Antibody Fv design against a Streptomyces acyl carrier protein

This site on a Streptomyces acyl carrier protein places a row of glutamates beside a nonpolar patch of phenylalanine, alanine and leucine. A binder has to cover the nonpolar surface while giving polar partners to any carboxylates and backbone groups it shields from water.

Target sequence: MLRESALATIRSLVQGLAPGEEIDDETPLIERHVIDSLSLLRLVTELEEEFHITIRDTEIRPTHFATIRAIRDFVARKAGL

Starting Fv: VH: EVQLVQSGAEVKKPGASVKVSCKASGYTFTLYLIHWVRQAPGQGLEWIGGILPRDGSTKYRRKFQGRVTMTADTSTSTVYMELSSLRSEDTAVYYCTRSEILNPELTFDYWGQGTLVTVSS VL: DVQVTQSPSSLSASVGDRVTITCRSSQSYDPYLSSKHFSWYLHKPGKAPQLLIYGASNRASGVPDRFSGSGSGTDFTLTISSLQPEDFATYYCLQRHRKTYTFGQGTKVEIK

Co-folded model of the target and the binder:
């Protein structure tokens, strides 16, 4: 339940940054250039605001932001899951 | 079952402070924010602010900035709201409620029973 | 601060009537998240507020299906399809913008 709800929210945020892209939860966001460096920084801000978490600059890594599912897993860890 | 149990009614004079408690049970305390909402007689609901117990971070509505302080004690699953420099218009029922960090659309699903704070000379 | 204007401020209605309450926000955050940040509450004197609708259109647990919500952006609507005696109460919308929350001023639904 909790992980599913966070996933849906993250899906909406990523789709908003790439409105013309066909994306699913496993789409390689960084590797396929679905989101660029500017969009990544905006995504980080949106995640911090939406989920009440703090993402340090050192935590902005390709492994954490590789897919929508990877982002969900990272956000859940930051929220204390 | 989820419960938010608040401290009892308070009567205060103008210029004093009041501290209301909200004890949570039945859920993982650190995965939710606690918010305070008040209703003065004949008025609508007014959000005062919220606290994330995990790290103690707070956000307050601008009109209360400088007069309100929220704190959390994770060992007792209790949040406190202190409102200082009380005025008669602060007479209200004060409620605590919660919102879920990882389900941000599900807001204020459970509420405390309310605490009447009366400010009179 | 975001301002949320709720209308009407009050209304008189009979059992069985269709009731519509609207809220308009002074600011929309993100079109993909706007509906996720909007909710509706019922409040009766002497009781705590009760969540009715979250995410603009999802009924909370135990809420009868005569209550429905809709909207996006800055405009949101609560509809009661057939008013029942227990529905006479004051209704509030709530918008989250970033980390702050703003209630509409309320709509008192009274028996005609």
């Amino acid at each position: 339940m909790l992980r599913e709800s966070a996933l849906a929210t993250i899906r909406s945020l990523v789709q908003g940054l790439a409105p013309g892209e066909e994306i699913d939860d496993e789409t390689p966001l960084i590797e396929r250039h679905v989101i660029d460096s500017l969009s990544l920084l905006r995504l980080v801000t949106e995640l911090e605001e939406e989920f009440h978490i703090t993402i340090r600059d050192t935590e902005i890594r390709p492994t954490h932001f590789a897919t929508i599912r990877a982002i969900r897993d990272f956000v859940a860890r930051k929220a204390g899951l | 079952e989820v419960q938010l149990v608040q401290s009892g009614a308070e009567v205060k004079k103008p210029g004093a402070s009041v501290k209301v408690s909200c004890k949570a049970s039945g859920y993982t305390f650190t995965l939710y924010l606690i918010h305070w909402v008040r209703q003065a007689p004949g008025q609508g609901l007014e959000w005062i602010g919220g606290i994330l117990p995990r790290d103690g971070s707070t956000k307050y509505r601008r009109k209360f900035q400088g007069r309100v302080t929220m704190t959390a004690d994770t060992s007792t699953s209790t949040v406190y709201m202190e409102l200082s420099s009380l005025r008669s218009e602060d007479t209200a029922v004060y409620y605590c409620t919660r919102s879920e960090i990882l389900n941000p659309e599900l807001t204020f699903d459970y509420w405390g029973q309310g605490t009447l704070v009366t400010v009179s000379s | 601060d975001v301002q949320v204007t709720q209308s009407p401020s009050s209304l008189s209605a009979s059992v069985g009537d269709r009731v519509t309450i609207t809220c308009r926000s002074s600011q929309s955050y993100d079109p993909y998240l706007s509906s996720k940040h909007f909710s509706w509450y019922l409040h009766k004197p002497g009781k705590a507020p009760q969540l009715l609708i979250y995410g603009a259109s999802n009924r909370a647990s135990g809420v009868p299906d005569r209550f429905s919500g809709s909207g996006s952006g800055t405009d949101f609507t609560l509809t009661i399809s057939s008013l029942q005696p227990e529905d006479f109460a004051t209704y509030y919308c709530l918008q989250r913008h970033r980390k702050t929350y703003t209630f509409g001023q309320g709509t008192k639904v009274e028996i005609k």

Binder residues carry HC for the heavy chain or LC for the light chain, and residues without a prefix belong to the target. Numbering runs sequentially along each chain, not by an antibody scheme. All structures and outcomes are computed predictions, and none is confirmed by experiment.

In the starting model, the third HC loop lies across the nonpolar patch, while the first and third LC loops face the glutamates and a neighbouring helix. Each mutant is made from, and compared with, the working design, meaning the best so far.

Mutant 1. HC p.Ile101Phe + HC p.Pro104Asn is predicted to bind much more weakly. Both original residues, in the third HC loop, rest against Phe51, and the proline also meets Glu50. The mutant cannot be placed reliably on the target. A bulky ring may crowd Phe51, or losing proline may loosen the loop, but the effects cannot be separated.

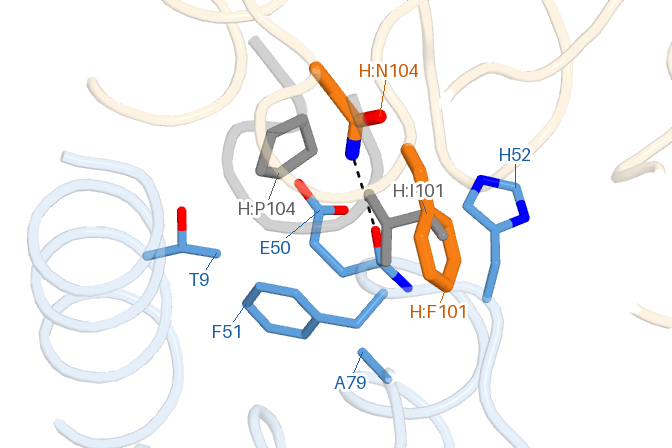
HC p.Ile101Phe + HC p.Pro104Asn near Glu50 and Phe51, with old side chains gray, new ones orange and target residues blue. Here and below, any dashes link polar atoms that lie close in one sampled model; the text goes by what most predictions agree on, which may be fewer bonds.

Mutant 2. With HC p.Leu102Ile + LC p.Arg98Tyr, predicted binding is far weaker. HC Leu102 nestles among Phe51, Ala76, Ala79 and Leu81 and shares a backbone hydrogen bond with Ala6, whereas LC Arg98 only grazes Glu49. No dependable complex emerges. Moving the branch point toward the backbone could spoil the leucine's fit, though the tyrosine may also contribute.

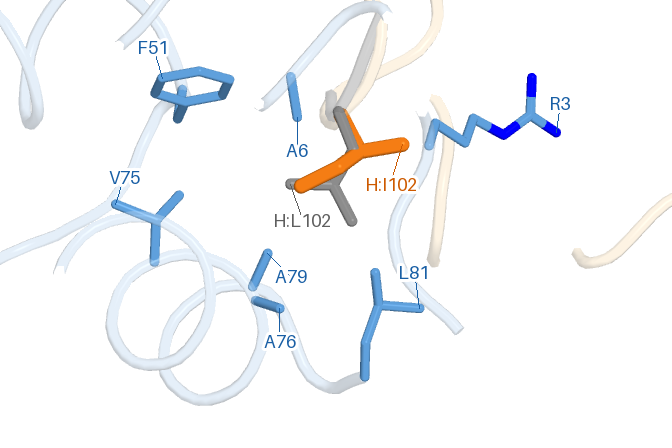
HC p.Leu102Ile among Ala6, Phe51, Ala76, Ala79 and Leu81.

Mutant 3. HC p.Asn103Leu + LC p.Tyr32His is predicted to bind much more weakly. HC Asn103 hydrogen-bonds to Ser5, and LC Tyr32 lies along Ser12, Gln15 and Gly16. A leucine side chain cannot make that hydrogen bond, which is one plausible cost, but the mutant's placement is too uncertain to show what either edit does.

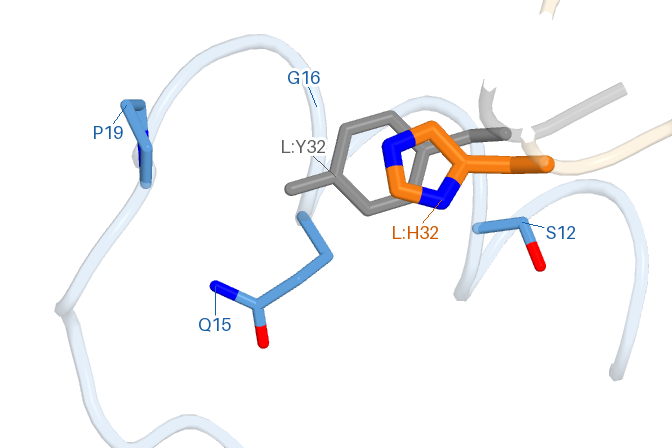
LC p.Tyr32His beside Ser12, Gln15 and Gly16.

Mutant 4. LC p.Leu33Gln + LC p.Arg98Asn brings a large loss in predicted binding. LC Leu33, in the first loop, makes a nonpolar contact with Leu13, while LC Arg98 sits at the edge of Glu49. The new contacts cannot be read with confidence. A polar amide probably suits Leu13 poorly, although that edit is not tested alone.

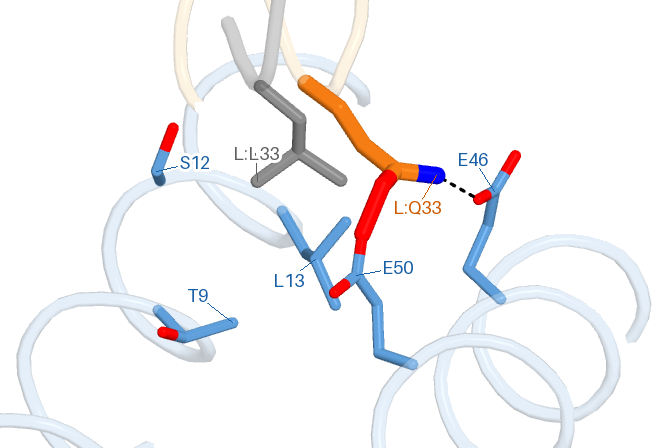
LC p.Leu33Gln near Leu13, Glu46 and Glu50.

Mutant 5. The Fv with LC p.Arg96His + LC p.Lys99Leu is predicted to bind far more weakly. In the third loop, LC Arg96 hydrogen-bonds to His52 and the backbone of Glu49 and Glu50, and LC Lys99 leans on Glu49 and His52. The mutant has no credible bound arrangement. Removing two long, positive side chains probably weakens the match to this acidic helix end.

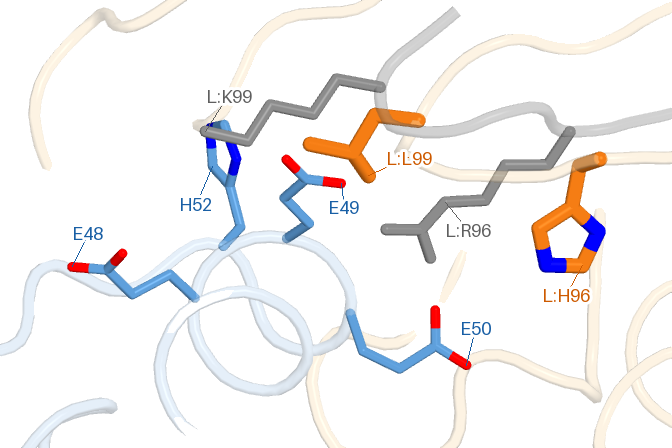
LC p.Arg96His + LC p.Lys99Leu facing Glu49, Glu50 and His52.

Mutant 6. For LC p.Arg96Ser + LC p.Lys99Asn, the prediction is much weaker binding. The same contacts with Glu49, Glu50 and His52 are at stake, and the complex is again uncertain. Both replacements can form hydrogen bonds, which suggests that polarity without reach or charge is not enough here.

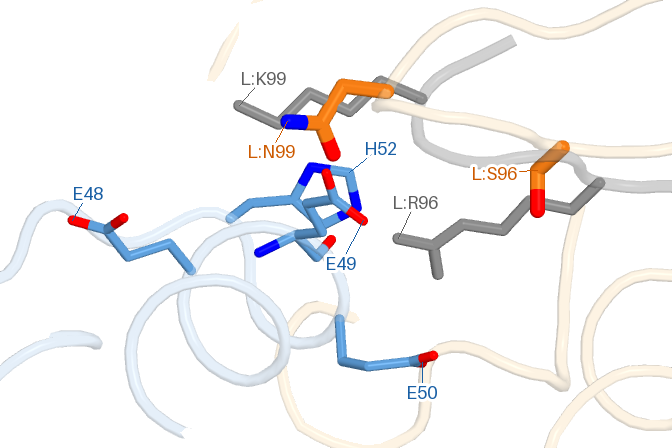
LC p.Arg96Ser + LC p.Lys99Asn facing Glu49, Glu50 and His52.

Mutant 7. HC p.Leu31Asn + LC p.Asp30Tyr is predicted to bind more weakly. The tyrosine removes a negative charge near Glu46, hydrogen-bonds to the backbone of Leu13 and Leu17, and covers Leu13 and Gly16. The asparagine gives up the faint contact of HC Leu31 with Leu2, Ala79 and Leu81. That trade looks favorable, so the contacts do not explain the result.

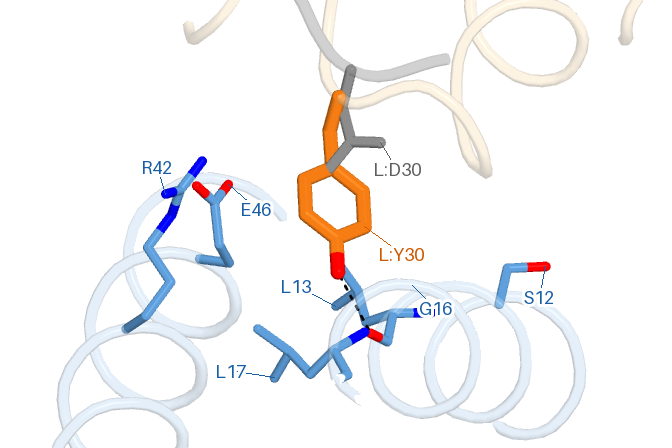
LC p.Asp30Tyr near Leu13, Gly16, Leu17 and Glu46.

Mutant 8. After HC p.Arg54Ile + LC p.Tyr101Asn, predicted binding falls sharply. HC Arg54, in the second loop, lies against Ala79 and hydrogen-bonds to its backbone. LC Tyr101 has no consistent target contact, and the mutant yields no trustworthy complex. A branched nonpolar residue may fit poorly beside Ala79, or the tyrosine may support the binder's own loops.

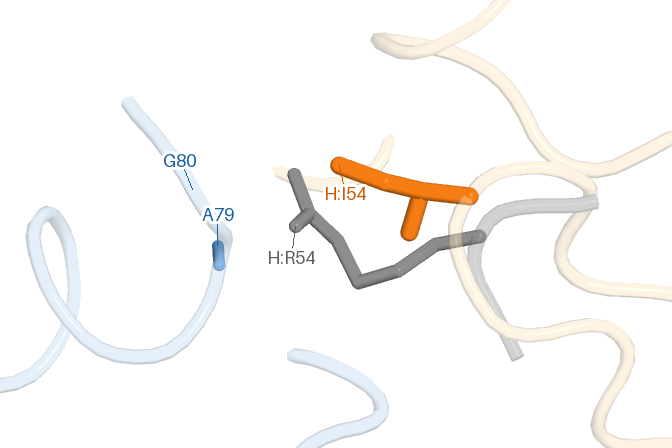
HC p.Arg54Ile beside Ala79 and Gly80.

Mutant 9. LC p.Arg96Tyr alone is predicted to bind much more weakly. The Fv no longer settles convincingly on the target, and this time a single edit is responsible. A rigid, neutral phenol presumably cannot reproduce the way arginine's guanidinium group spans His52 and the backbone of Glu49 and Glu50.

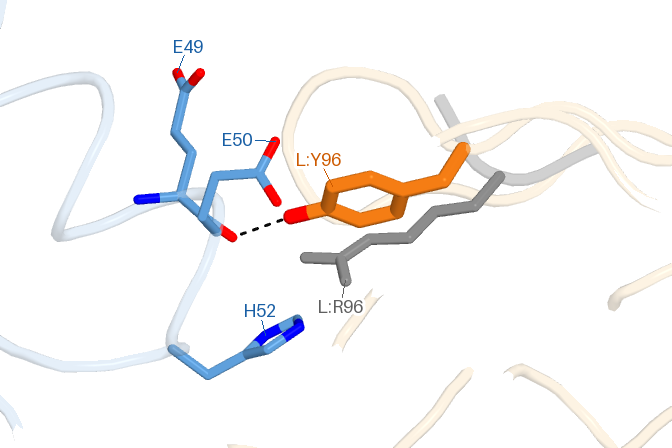
LC p.Arg96Tyr with Glu49, Glu50 and His52.

Mutant 10. LC p.His37Arg makes predicted binding far weaker. LC His37 hydrogen-bonds to Glu50, and no reliable geometry is available for its replacement. Arginine may be too long for a space that histidine already bridges. Added positive charge does not automatically help against an acidic surface.

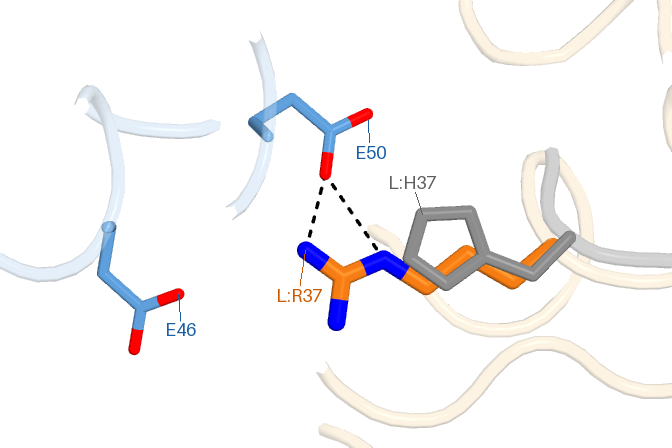
LC p.His37Arg near Glu46 and Glu50.

Mutant 11. HC p.Ile101Val is predicted to bind more tightly and becomes the working design. Valine keeps the isoleucine's contact with Phe51, so the contacts show no clear cause. With the same branching and one carbon fewer, it may let the loop sit more comfortably against the ring.

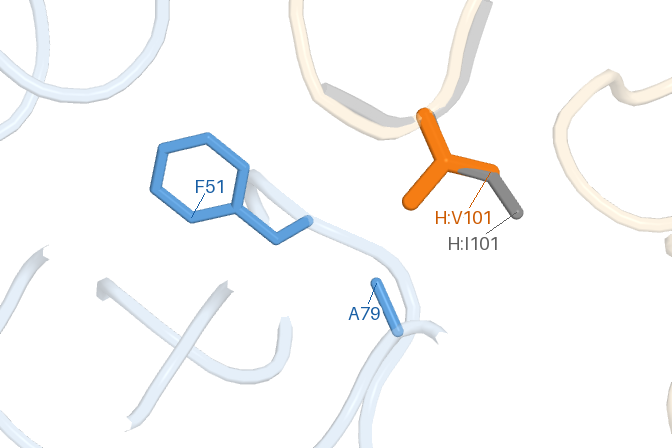
HC p.Ile101Val beside Phe51 and Ala79.

Mutant 12. LC p.Lys36Arg + LC p.Arg96Tyr is predicted to bind much more weakly. In the working design, LC Lys36 rests on Thr9 and LC Arg96 holds Glu49, Glu50 and His52. The mutant's position on the target is unresolved. Mutant 9 suggests that the tyrosine is enough to cause this, leaving the other edit's effect unknown.

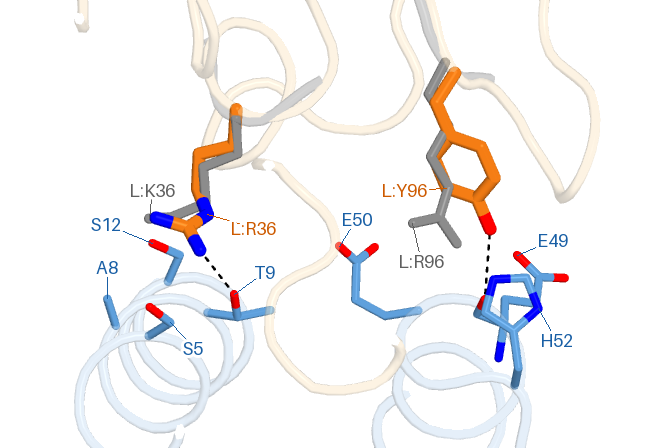
LC p.Lys36Arg + LC p.Arg96Tyr near Thr9, Glu49, Glu50 and His52.

Mutant 13. With LC p.Asp30Asn + LC p.Tyr32Asn, the Fv is predicted to bind more tightly, and both edits are kept. LC Asp30 has no stable target contact at this stage, whereas LC Asn30 hydrogen-bonds to Glu46. LC Asn32 only brushes Ser12 and Gly16, where the tyrosine sits firmly. Elsewhere, LC Arg96 gains a salt bridge to Glu50 and LC Arg98 settles against Glu49. Turning an acid into a hydrogen-bond donor near Glu46 is a plausible benefit, but the gain belongs to the pair.

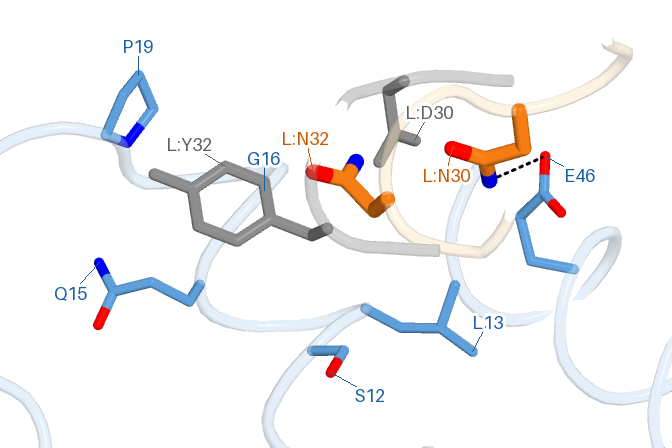
LC p.Asp30Asn + LC p.Tyr32Asn near Ser12, Gly16 and Glu46.

Mutant 14. LC p.Asn32Gln + LC p.Lys36Thr tightens predicted binding, and both edits enter the working design. The longer LC Gln32 turns a glancing contact with Gly16 into a closer one. LC Thr36 gives up the lysine's contact with Thr9 and just reaches Glu50, which LC Leu33 now also lies against. Together the edits may reseat the first LC loop.

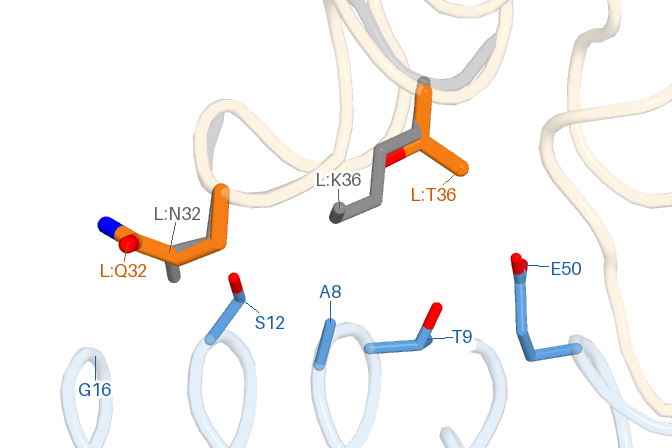
LC p.Asn32Gln + LC p.Lys36Thr near Thr9, Gly16 and Glu50.

Mutant 15. HC p.Arg54Lys + HC p.Asn103Leu is predicted to bind more weakly. Lysine stays against Ala79 but lacks the arginine's hydrogen bonds to the backbone of His52 and Ala79. Leucine likewise stays against Ser5 without the asparagine's hydrogen bond, and a bond from LC Tyr29 to Glu46 also disappears. This pair alone cannot show which loss matters.

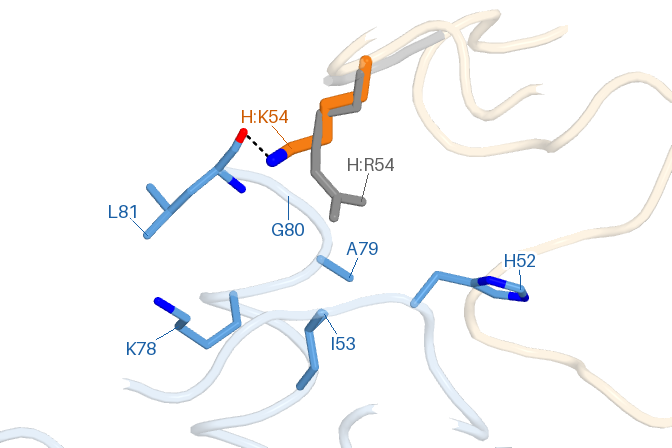
HC p.Arg54Lys near His52, Ala79 and Leu81.

Mutant 16. For HC p.Arg54Lys + LC p.Thr36Leu, the prediction is weaker binding. The lysine loses the backbone hydrogen bonds and merely skims Lys78, Ala79 and Gly80. LC Leu36 meets Ala8 instead of Glu50, LC Gln32 picks up Ser12, and HC Pro104 loses its hold on Glu50. The larger leucine may shift the Fv on the target.

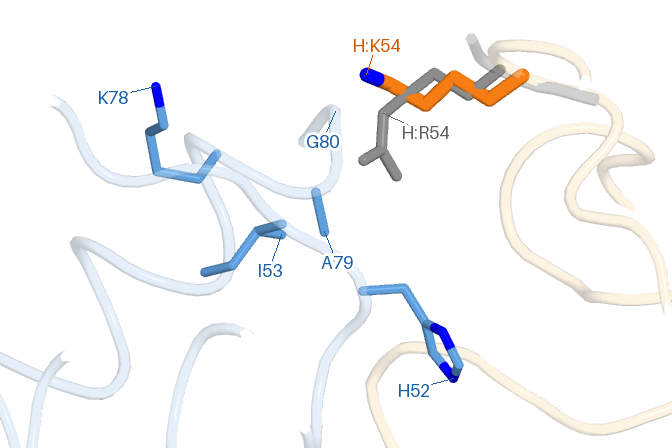
HC p.Arg54Lys near Lys78, Ala79 and Gly80.

Mutant 17. HC p.Arg54Lys alone leaves predicted binding about the same, so the working design keeps arginine. Lysine retains contact with Ala79 without the backbone hydrogen bonds, which therefore seem dispensable. The losses in mutants 15 and 16 more likely come from HC p.Asn103Leu and LC p.Thr36Leu, each acting alone or together with the lysine.

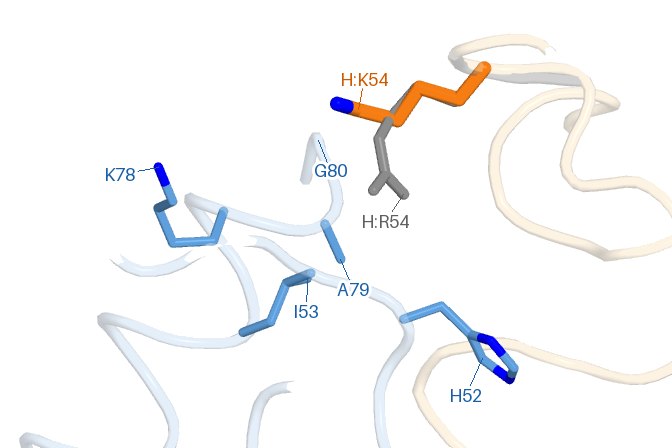
HC p.Arg54Lys near His52, Ile53 and Ala79.

The best design overall is mutant 14, which differs from the start by HC p.Ile101Val + LC p.Asp30Asn + LC p.Tyr32Gln + LC p.Lys36Thr. It is predicted to bind much more tightly than the starting Fv, although confidence in its modelled interface is only moderate.

Final Fv: VH: EVQLVQSGAEVKKPGASVKVSCKASGYTFTLYLIHWVRQAPGQGLEWIGGILPRDGSTKYRRKFQGRVTMTADTSTSTVYMELSSLRSEDTAVYYCTRSEVLNPELTFDYWGQGTLVTVSS VL: DVQVTQSPSSLSASVGDRVTITCRSSQSYNPQLSSTHFSWYLHKPGKAPQLLIYGASNRASGVPDRFSGSGSGTDFTLTISSLQPEDFATYYCLQRHRKTYTFGQGTKVEIK

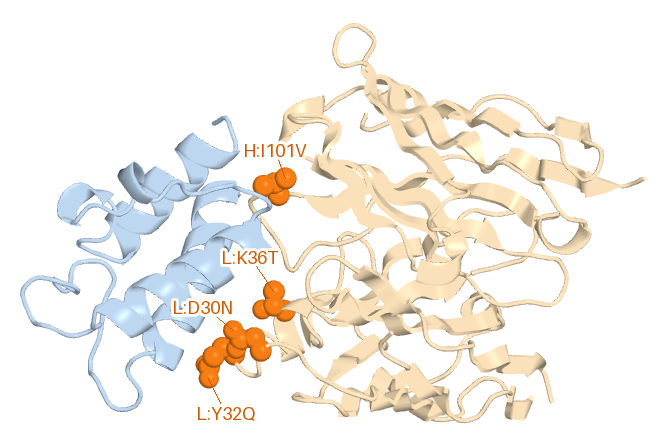
The final complex, with the target pale blue, the binder pale orange and side chains that differ from the start as orange spheres.

On the nonpolar side of this site, the predictions favor a compact aliphatic loop. HC Val101 sits on Phe51 and is the only improvement traced to a single edit. HC Leu102 covers Leu2, Val75, Ala76, Ala79 and Leu81, HC Pro104 meets Glu50 and Phe51, and HC Asn103 gives Ser5 a polar partner, although the case for keeping these rests on paired edits. Beside Ala79, either arginine or lysine serves at HC position 54.

On the acidic side, the predictions favor hydrogen-bond donors of suitable length, most clearly LC Arg96 at Glu49 and Glu50 and LC His37 at Glu50. Paired edits also support neutral amides at LC positions 30 and 32, leucine at LC position 33 and a small threonine at LC position 36, with LC Arg98 and LC Lys99 left along Glu49. The predictions argue against replacing LC Arg96, lengthening LC His37 to arginine and, less directly, putting leucine at HC position 103 or LC position 36. Extra contacts or extra positive charge do not by themselves bring tighter predicted binding.